Biochemist: The target is a DUF4232 domain-containing protein from Nocardiaceae, possibly just one domain of it: MRTPSPARTLLGLFGIAAVLTASACGSTDGSGTAESSPGGVTVPTSSATAPSPSGATTPHPDRCLIGELEVTLGEPSGAAGSQEIPLVFTNTGTRDCILHGYPGVSYVAAPDGPQVGAAAARDGGTETPVTVAPGARATAAVRATVVQNYPADTCGPTPVAGFRVYPPNDTGSVFVPYPSTGCSQSGVKQLSVQPVTG

The starting binder is a 116-residue nanobody: EVQLVESGGGQVETGGSLRLSCQASGSTSSIIIQAWFRQRPGKEREFVATIIVESNETTYGSSVKGRFTISRDNAKSTVYLQMNSLKPEDTAVYYCYAYQRSTQSWGQGTQVTVSS

Backbone model:
């Protein structure tokens, strides 16, 4: 017979009920546009929201799973104060699978590290399902505006190790190395991404 | 393949300093990124600091910025973490990390204990 060792847990009891009765006086609103942060100030999001590529409630039954994909970069090219970076999804599995829609893309400080700045905005393209046979590829273009296009205090230039990439309709991610400089200020939409194409 | 060996952990009082070392061996010329992570008791592993090998640019987690410094000796393939102004909240196992061409390597970890 073996007895388990007792874990000692110390109870911290602090219950402080602060009852704030807000006697609401609803008449403070003569309503001029109350502008303590006067209107027209876009509220910066304090934490950059991770890309959530699936709002869809109907996952495709044959979708490519993250374990069936290798994600790499194609050759970056320059364009009008930005870089165009092909994001290449290779089917390394044994079955045909489908990629449909936008990957989630963000800069990160390190593999498994924190997100730097805003996630890539969707670039308004048309989503068409792409069937990817074993060994075949699909591509989504990432556009990254160079940090020199922004005032430094607006951008908050920050070294990044590369991208965190979520395949379309997937909650799992992979790291793709791309040492560069990102904007840490989440109000700057430095990155955009197009839907996956064949 | 890269192997990572940490050293320099130990016990120190609040406000004290420690310097961690991580020596890389094997195919070290292909390392792109080196970093430190830590795991505090009962918590998920968290990012501490990173250095991009080619540019020597560094980035820090918000809880350590201004107190910790990552650096690298390229000739020795050794990365360091200088930890100053240590707090009890810095008590953790600290892990060295290296990334190279879609491969990642972790050290075994070294314990840092900061006493009140």
């Amino acid at each position: 017979m073996r007895t388990p060792s007792p874990a000692r847990t110390l109870l911290g009891l602090f219950g402080i009920a602060a009852v704030l009765t807000a006697s609401a006086c609803g008449s403070t609103d003569g309503s001029g546009t109350a502008e303590s942060s006067p209107g027209g100030v876009t509220v910066p999001t304090s934490s950059a929201t991770a890309p959530s590529p699936s709002g869809a409630t109907t996952p495709h039954p044959d979708r490519c799973l993250i374990g069936e994909l290798e994600v790499t970069l194609g050759e970056p090219s320059g364009a009008a104060g930005s870089q165009e970076i092909p994001l290449v999804f290779t089917n390394t599995g044994t079955r045909d699978c489908i990629l449909h829609g936008y990957p989630g893309v963000s800069y990160v400080a390190a593999p498994d590290g924190p997100q730097v700045g805003a996630a890539a905005a969707r670039d308004g393209g048309t989503e068409t399902p792409v069937t990817v046979a074993p060994g075949a590829r699909a591509t989504a273009a990432v556009r990254a505006t160079v940090v020199q296009n922004y005032p430094a205090d607006t951008c908050g230039p920050t070294p990044v190790a590369g991208f965190r990439v979520y395949p379309p309709n997937d909650t799992g991610s992979v790291f793709v190395p791309y040492p560069s400089t990102g904007c840490s200020q989440s109000g700057v939409k430095q990155l955009s991404v197009q839907p996956v194409t064949g | 393949e890269v192997q990572l060996v940490e050293s320099g952990g130990g016990q120190v009082e609040t406000g004290g300093s420690l310097r961690l070392s991580c020596q890389a061996s094997g195919s070290t010329s292909s390392i792109i990124i080196q970093a430190w992570f830590r795991q505090r008791p009962g918590k998920e592993r968290e990012f501490v600091a990173t250095i991009i090998v080619e540019s020597n640019e560094t980035t820090y987690g918000s809880s350590v910025k201004g107190r910790f410094t990552i650096s690298r000796d390229n000739a020795k393939s050794t990365v360091y973490l200088q930890m100053n102004s240590l707090k009890p909240e810095d008590t953790a196992v600290y892990y060295c990390y290296a990334y190279q061409r879609s491969t990642q390597s972790w050290g075994q970890g070294t314990q840092v204990t900061v006493s009140s």

How does it sit?

Structural biologist: Every structure and binding outcome here comes from prediction, with nothing measured. Numbering is sequential along each chain, without an antibody scheme.

The nanobody covers a target loop, Ala109 to Pro114, and neighbouring strands. Its framework residues Phe37 and Phe47 lie against the loop, as does Tyr97 of CDR3. Ile33 of CDR1 and Tyr99 of CDR3 both reach target Pro111 and Phe175, while CDR2 meets target Pro159 and Pro179. This design is our first reference.

Biochemist: Binder Ile52, in CDR2, touches target Pro179, and Tyr99 touches target Pro111, Phe175 and Pro177. Is the I52D/Y99F variant predicted to bind worse?

Structural biologist: Yes, far worse. No reliable pose emerges. A charge beside a nonpolar proline could be costly, but so could losing the tyrosine hydroxyl.

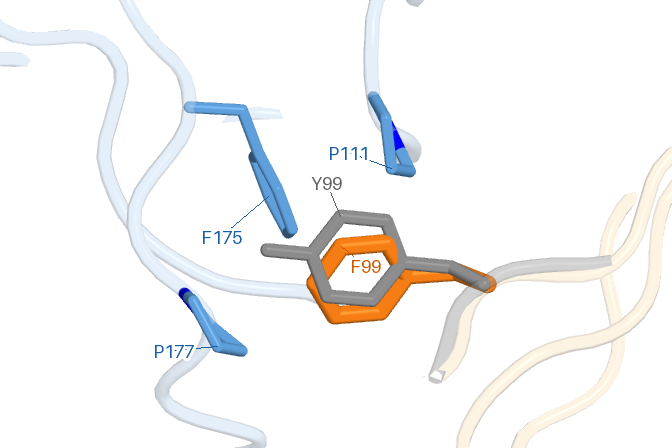
Y99F beside target Pro111, Phe175 and Pro177, with the old side chain gray, the new one orange and target residues blue. In every panel, a dashed line is a polar contact in that particular model; the text goes by what most predictions agree on, which may be fewer bonds.

Biochemist: Glu57 in CDR2 rests on target Pro159. Is the E57T version a better predicted binder than the reference?

Structural biologist: No, a poorer one, and its placement is uncertain. A side chain that branches close to the backbone may fit badly here, or the negative charge may matter.

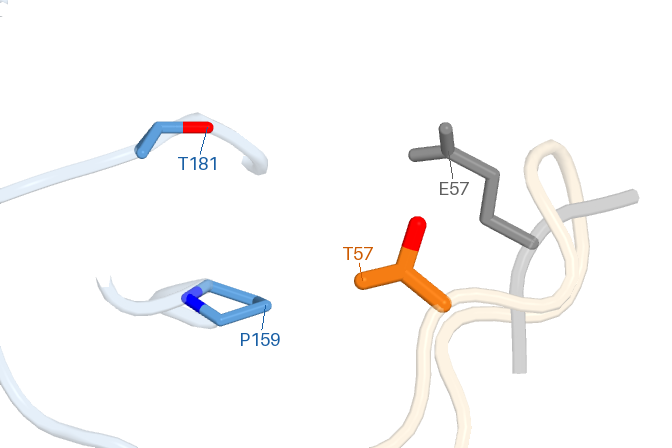
E57T with target Pro159 and Thr181.

Biochemist: I52L/E57D/T58W changes the binder's contacts with target Pro179 and Pro159, plus Thr58, which only grazes that same Pro159. Would it be worth keeping?

Structural biologist: Yes, predicted binding improves greatly, and it becomes the reference. In a shifted pose, Leu52 reaches target Val160 and Ala161 as well as Pro179. Asp57 stays on target Pro159, and Trp58 meets target Ser36 and Ser37. Leucine plausibly fills the nonpolar patch better, though no single mutation can take the credit.

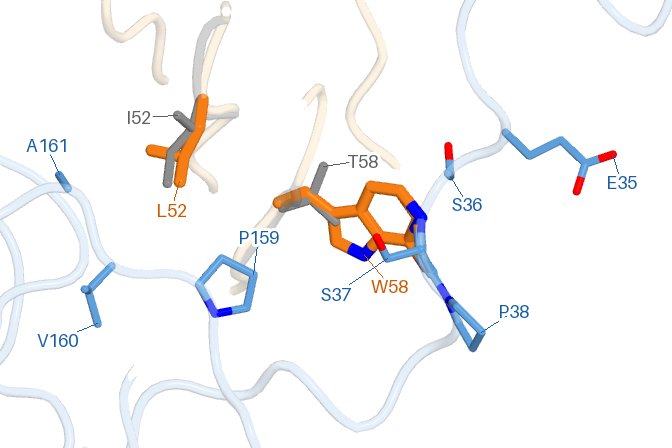
I52L and T58W with target Ser36, Ser37, Pro159, Val160 and Ala161.

Biochemist: Binder Asp57 sits on target Pro159, and Tyr97 on target Pro111. Is D57T/Y97I expected to bind worse?

Structural biologist: Yes, worse. The nanobody sits differently, with Thr57 still on target Pro159 but Ile97 lacking a stable contact. Losing an aromatic ring against proline may hurt, although threonine at 57 is also unfavorable in the starting design.

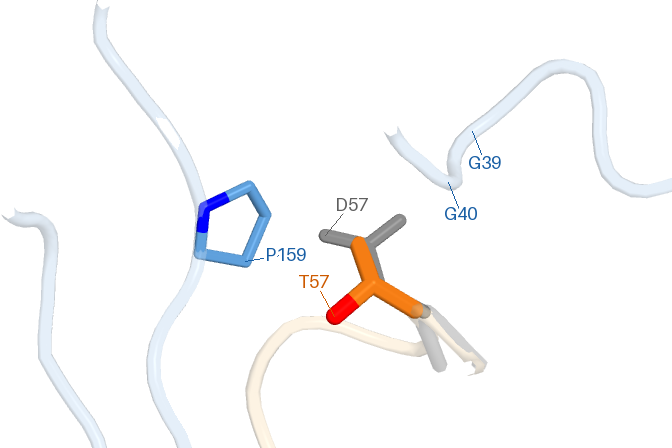
D57T with target Gly39, Gly40 and Pro159.

Biochemist: Y97W/Y99F changes both CDR3 tyrosines that touch target Pro111. Is this version predicted to outdo the reference?

Structural biologist: No, it comes out far poorer, without a dependable pose. Keeping both positions aromatic is apparently not enough. The extra bulk at 97 or the missing hydroxyl at 99 could be responsible.

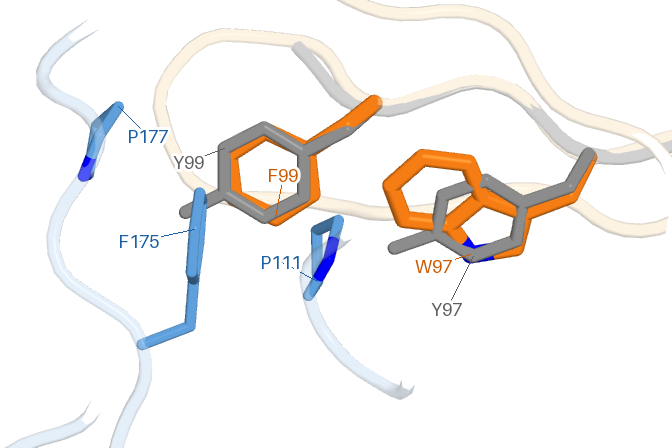
Y97W and Y99F with target Pro111, Phe175 and Pro177.

Biochemist: Binder Leu52 covers target Val160, Ala161 and Pro179, while nearby Asn56 has no consistent partner. Would L52S/N56T be worth adopting?

Structural biologist: No, predicted binding declines sharply, and the nanobody cannot be placed with confidence. Small, polar serine probably leaves that patch uncovered, though N56T may contribute.

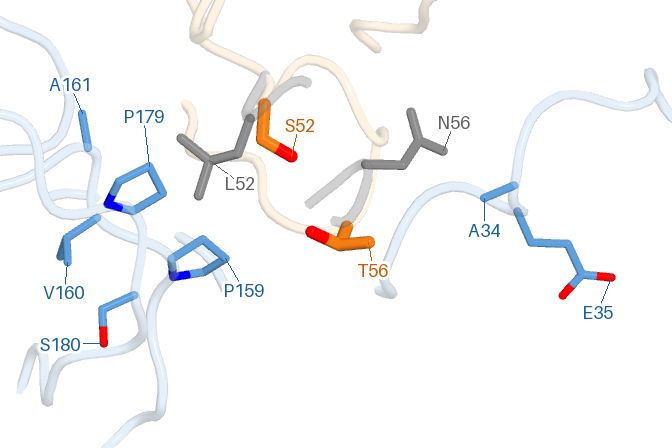
L52S and N56T with target residues including Val160, Ala161 and Pro179.

Biochemist: Ile32 in CDR1 touches target Pro177. In CDR2, Thr50 brushes target Ala109 and Ala110, and Thr59 touches target Ala109 and hydrogen-bonds to the backbone of Pro159. Is I32M/T50Y/T59F going to bind worse?

Structural biologist: Yes, far worse by prediction, with no clear pose. Phenylalanine's side chain cannot make that hydrogen bond, and two new rings may crowd the target loop.

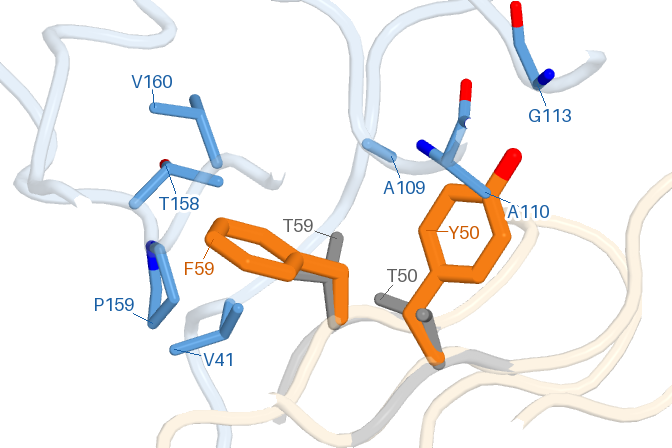
T50Y and T59F with target residues including Ala109, Ala110, Thr158 and Pro159.

Biochemist: L52V/Y97I/Q104N alters the leucine on the nonpolar patch, a tyrosine on target Pro111, and CDR3's Gln104, which skims target Pro111 and Asp112. Is it a better binder than the reference?

Structural biologist: No, it is predicted to be much poorer, and its pose is unresolved. All three side chains get shorter, so they may fall short of their partners.

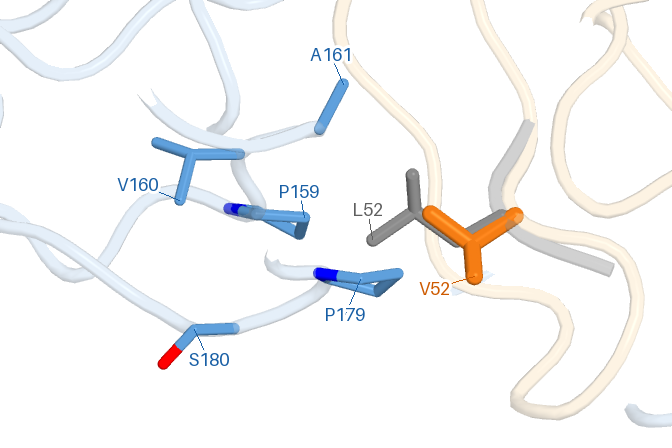
L52V with target Pro159, Val160, Ala161, Pro179 and Ser180.

Biochemist: N56G/W58A/Y99Q replaces the binder's unengaged Asn56, Trp58 on target Ser36 and Ser37, and Tyr99 on target Pro111, Phe175 and Pro177. Is it worth keeping?

Structural biologist: No, computed binding falls steeply. In a different pose, Gln99 hydrogen-bonds to target Ser180, Ala58 hardly reaches target Pro159, and Gly56 remains unengaged. One polar contact probably cannot replace the lost ring packing.

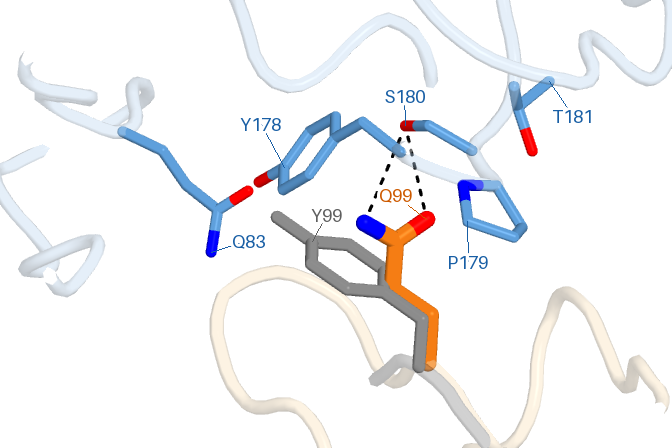
Y99Q with target Gln83, Tyr178, Pro179, Ser180 and Thr181.

Biochemist: Binder Gln104 makes only glancing contact with target Pro111 and Asp112. Is Q104K predicted to bind worse?

Structural biologist: No, better, and it becomes the reference. Lys104 forms a salt bridge with target Asp112, and that charge pairing is the likely reason. The pose also shifts: binder Tyr97 gains a hydrogen bond to the same aspartate, Phe37 reaches target Gly113, and Thr59 reaches target Thr158.

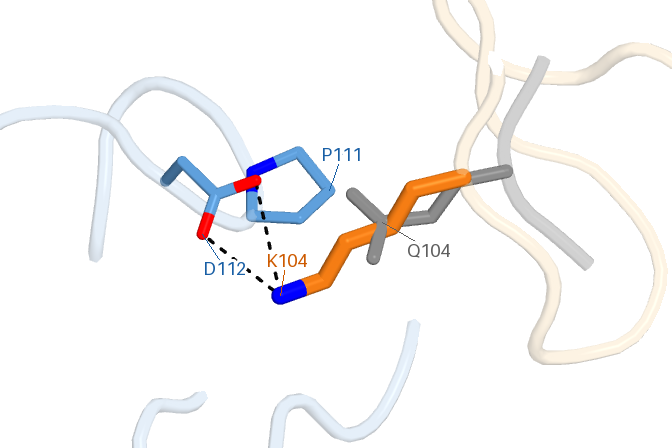
Q104K with target Pro111 and Asp112.

Biochemist: Now binder Leu52 touches target Val160 and Ala161, Thr59 holds target Thr158 and Pro159, and Tyr97 holds target Pro111 and Asp112. Is L52F/T59S/Y97D the better binder?

Structural biologist: No, it is modelled as far poorer. The pose shifts, with Phe52 on target Pro159, Val160 and Ala161, and binder Thr50 gaining target Ala110. However, Ser59 only brushes target Ala109, Asp97 has no lasting contact, and binder Phe47 and Lys104 lose their packing on target Ala109 and Asp112, respectively. Repulsion between the new aspartate and the target's could contribute.

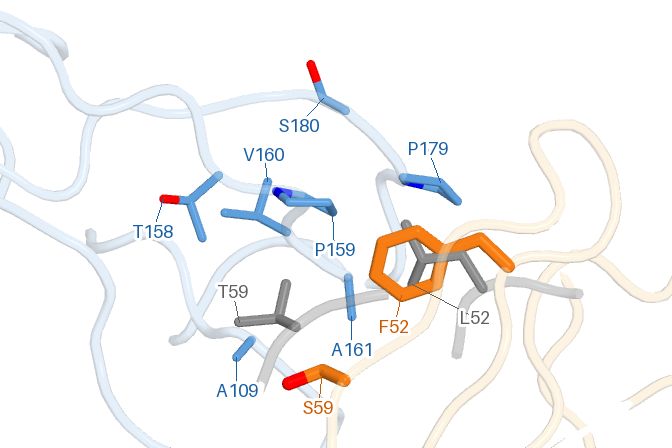
L52F and T59S with target residues including Ala109, Pro159, Val160 and Ala161.

Biochemist: Gln34 in CDR1 and Thr103 in CDR3 have no regular target partners, while Lys104 pairs with target Asp112. Would Q34V/T103R/K104R be worth adopting?

Structural biologist: Not especially; predicted binding barely changes, so the reference stays. Arg104 keeps the salt bridge despite a pose shift, and the other two remain unengaged. Either positive side chain seems to serve.

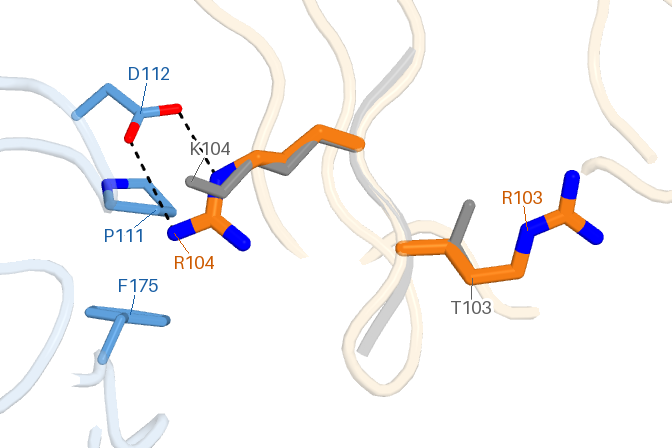
T103R and K104R with target Pro111, Asp112 and Phe175.

Biochemist: Binder Tyr99 lies against target Pro111, Phe175 and Pro177. Is Y99W alone expected to bind worse?

Structural biologist: Yes, far worse. Trp99 touches the same residues, but the pose moves and binder Ile32 loses target Pro177. The larger ring may displace its neighbour, though the contacts hardly explain so large a drop.

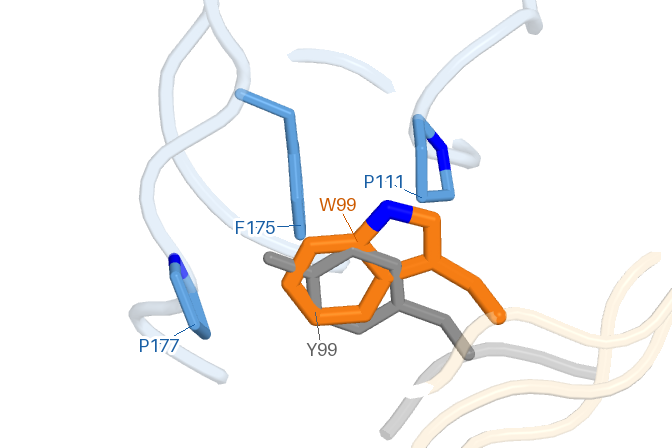
Y99W with target Pro111, Phe175 and Pro177.

Biochemist: Binder Ile33 touches target Pro111, Ala161 and Phe175, Thr50 now hydrogen-bonds to the backbone of target Ala109, and Lys104 makes the salt bridge. Does I33W/T50G/K104N beat the reference?

Structural biologist: No, it is a much poorer predicted binder, with no trustworthy pose. Tryptophan may overfill the space at 33, while glycine lacks the hydroxyl and asparagine the charge.

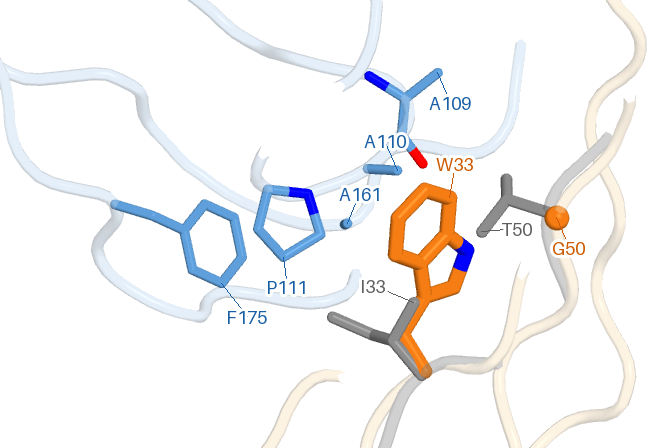
I33W and T50G with target Ala109, Ala110, Pro111, Ala161 and Phe175.

Biochemist: In the current reference, binder Trp58 only grazes target Pro159, and Gln100 in CDR3 has no persistent contact. Would W58T/Q100Y be worth keeping?

Structural biologist: Yes, predicted binding improves, making this the reference. The pose shifts, but Thr58 still just grazes that proline and Tyr100 finds no steady partner, so these contacts don't explain the gain. With 58 back to threonine, the tryptophan appears dispensable.

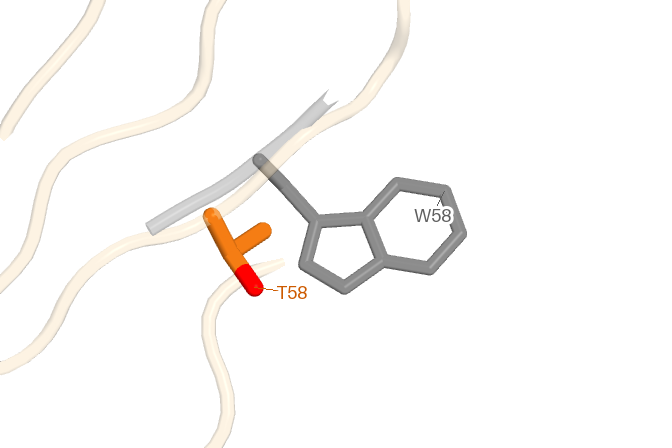
W58T, with no target residue near enough to draw.

Biochemist: Binder Tyr97 touches target Pro111 and hydrogen-bonds to target Asp112. Is Y97F predicted to bind worse?

Structural biologist: No, about equally, and the reference keeps its tyrosine. In a shifted pose, Phe97 retains target Pro111 but loses Asp112, suggesting that the ring matters more than the hydroxyl.

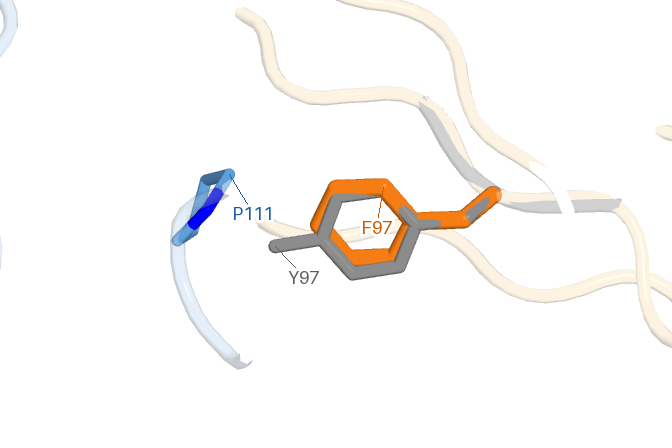
Y97F with target Pro111.

Biochemist: D57F/T59S/Y97F changes that tyrosine along with binder Asp57, on target Pro159, and Thr59, which touches target Ala109 and Thr158 and bonds to the Pro159 backbone. Is this version a better binder?

Structural biologist: No, it is predicted to be far poorer. Phe57 and Phe97 stay on their target prolines, but Ser59 loses the hydrogen bond, and the shifted pose takes binder Leu52 off target Val160. Since Y97F alone changes little, suspicion falls on 57 and 59. Threonine's methyl group may help position its hydroxyl.

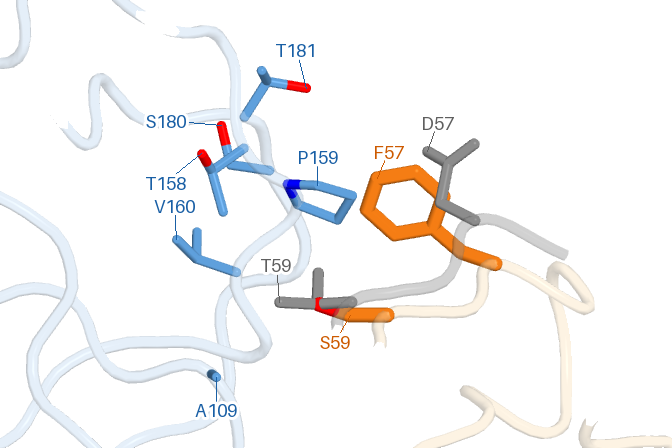
D57F and T59S with target residues including Ala109, Thr158, Pro159 and Val160.

Biochemist: Which design comes out best overall?

Structural biologist: The one carrying I52L/E57D/Q100Y/Q104K. It has a confidently modelled interface and is predicted to bind far better than the start: EVQLVESGGGQVETGGSLRLSCQASGSTSSIIIQAWFRQRPGKEREFVATILVESNDTTYGSSVKGRFTISRDNAKSTVYLQMNSLKPEDTAVYYCYAYYRSTKSWGQGTQVTVSS

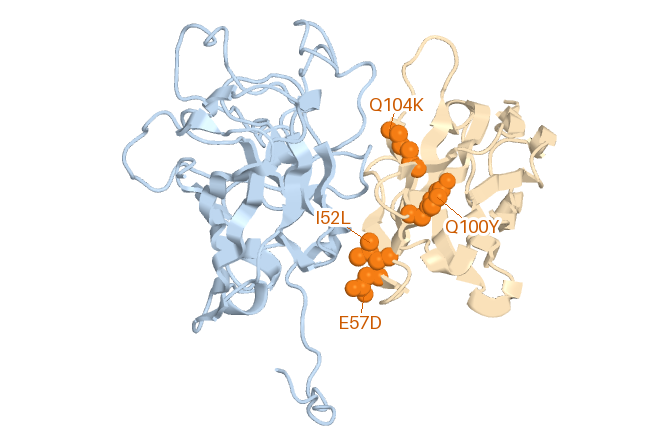
The final complex, with the target pale blue, the binder pale orange and side chains that differ from the start as orange spheres.

Biochemist: What does this target want from a binder?

Structural biologist: The predictions favor closely fitted nonpolar side chains over its proline-rich surface. Binder Phe37 and Phe47 cover the loop, Ile32, Ile33 and Tyr99 together cover target Pro111, Phe175 and Pro177, and Leu52 covers target Val160, Ala161 and Pro179. At binder position 97, either tyrosine or phenylalanine suits target Pro111.

They also favor a few polar anchors: lysine or arginine at 104 for target Asp112, and threonine at 59 for the backbone of target Pro159, with an acidic residue at 57 alongside.

The clearest things to avoid are tryptophan at 99 and threonine at 57, each unfavorable alone. Less certainly, because the mutations come in combination, the predictions disfavor other replacements of binder Tyr99 or Thr59, small or charged residues at 52, nonaromatic residues at 97, and bulky rings at 33 or 50.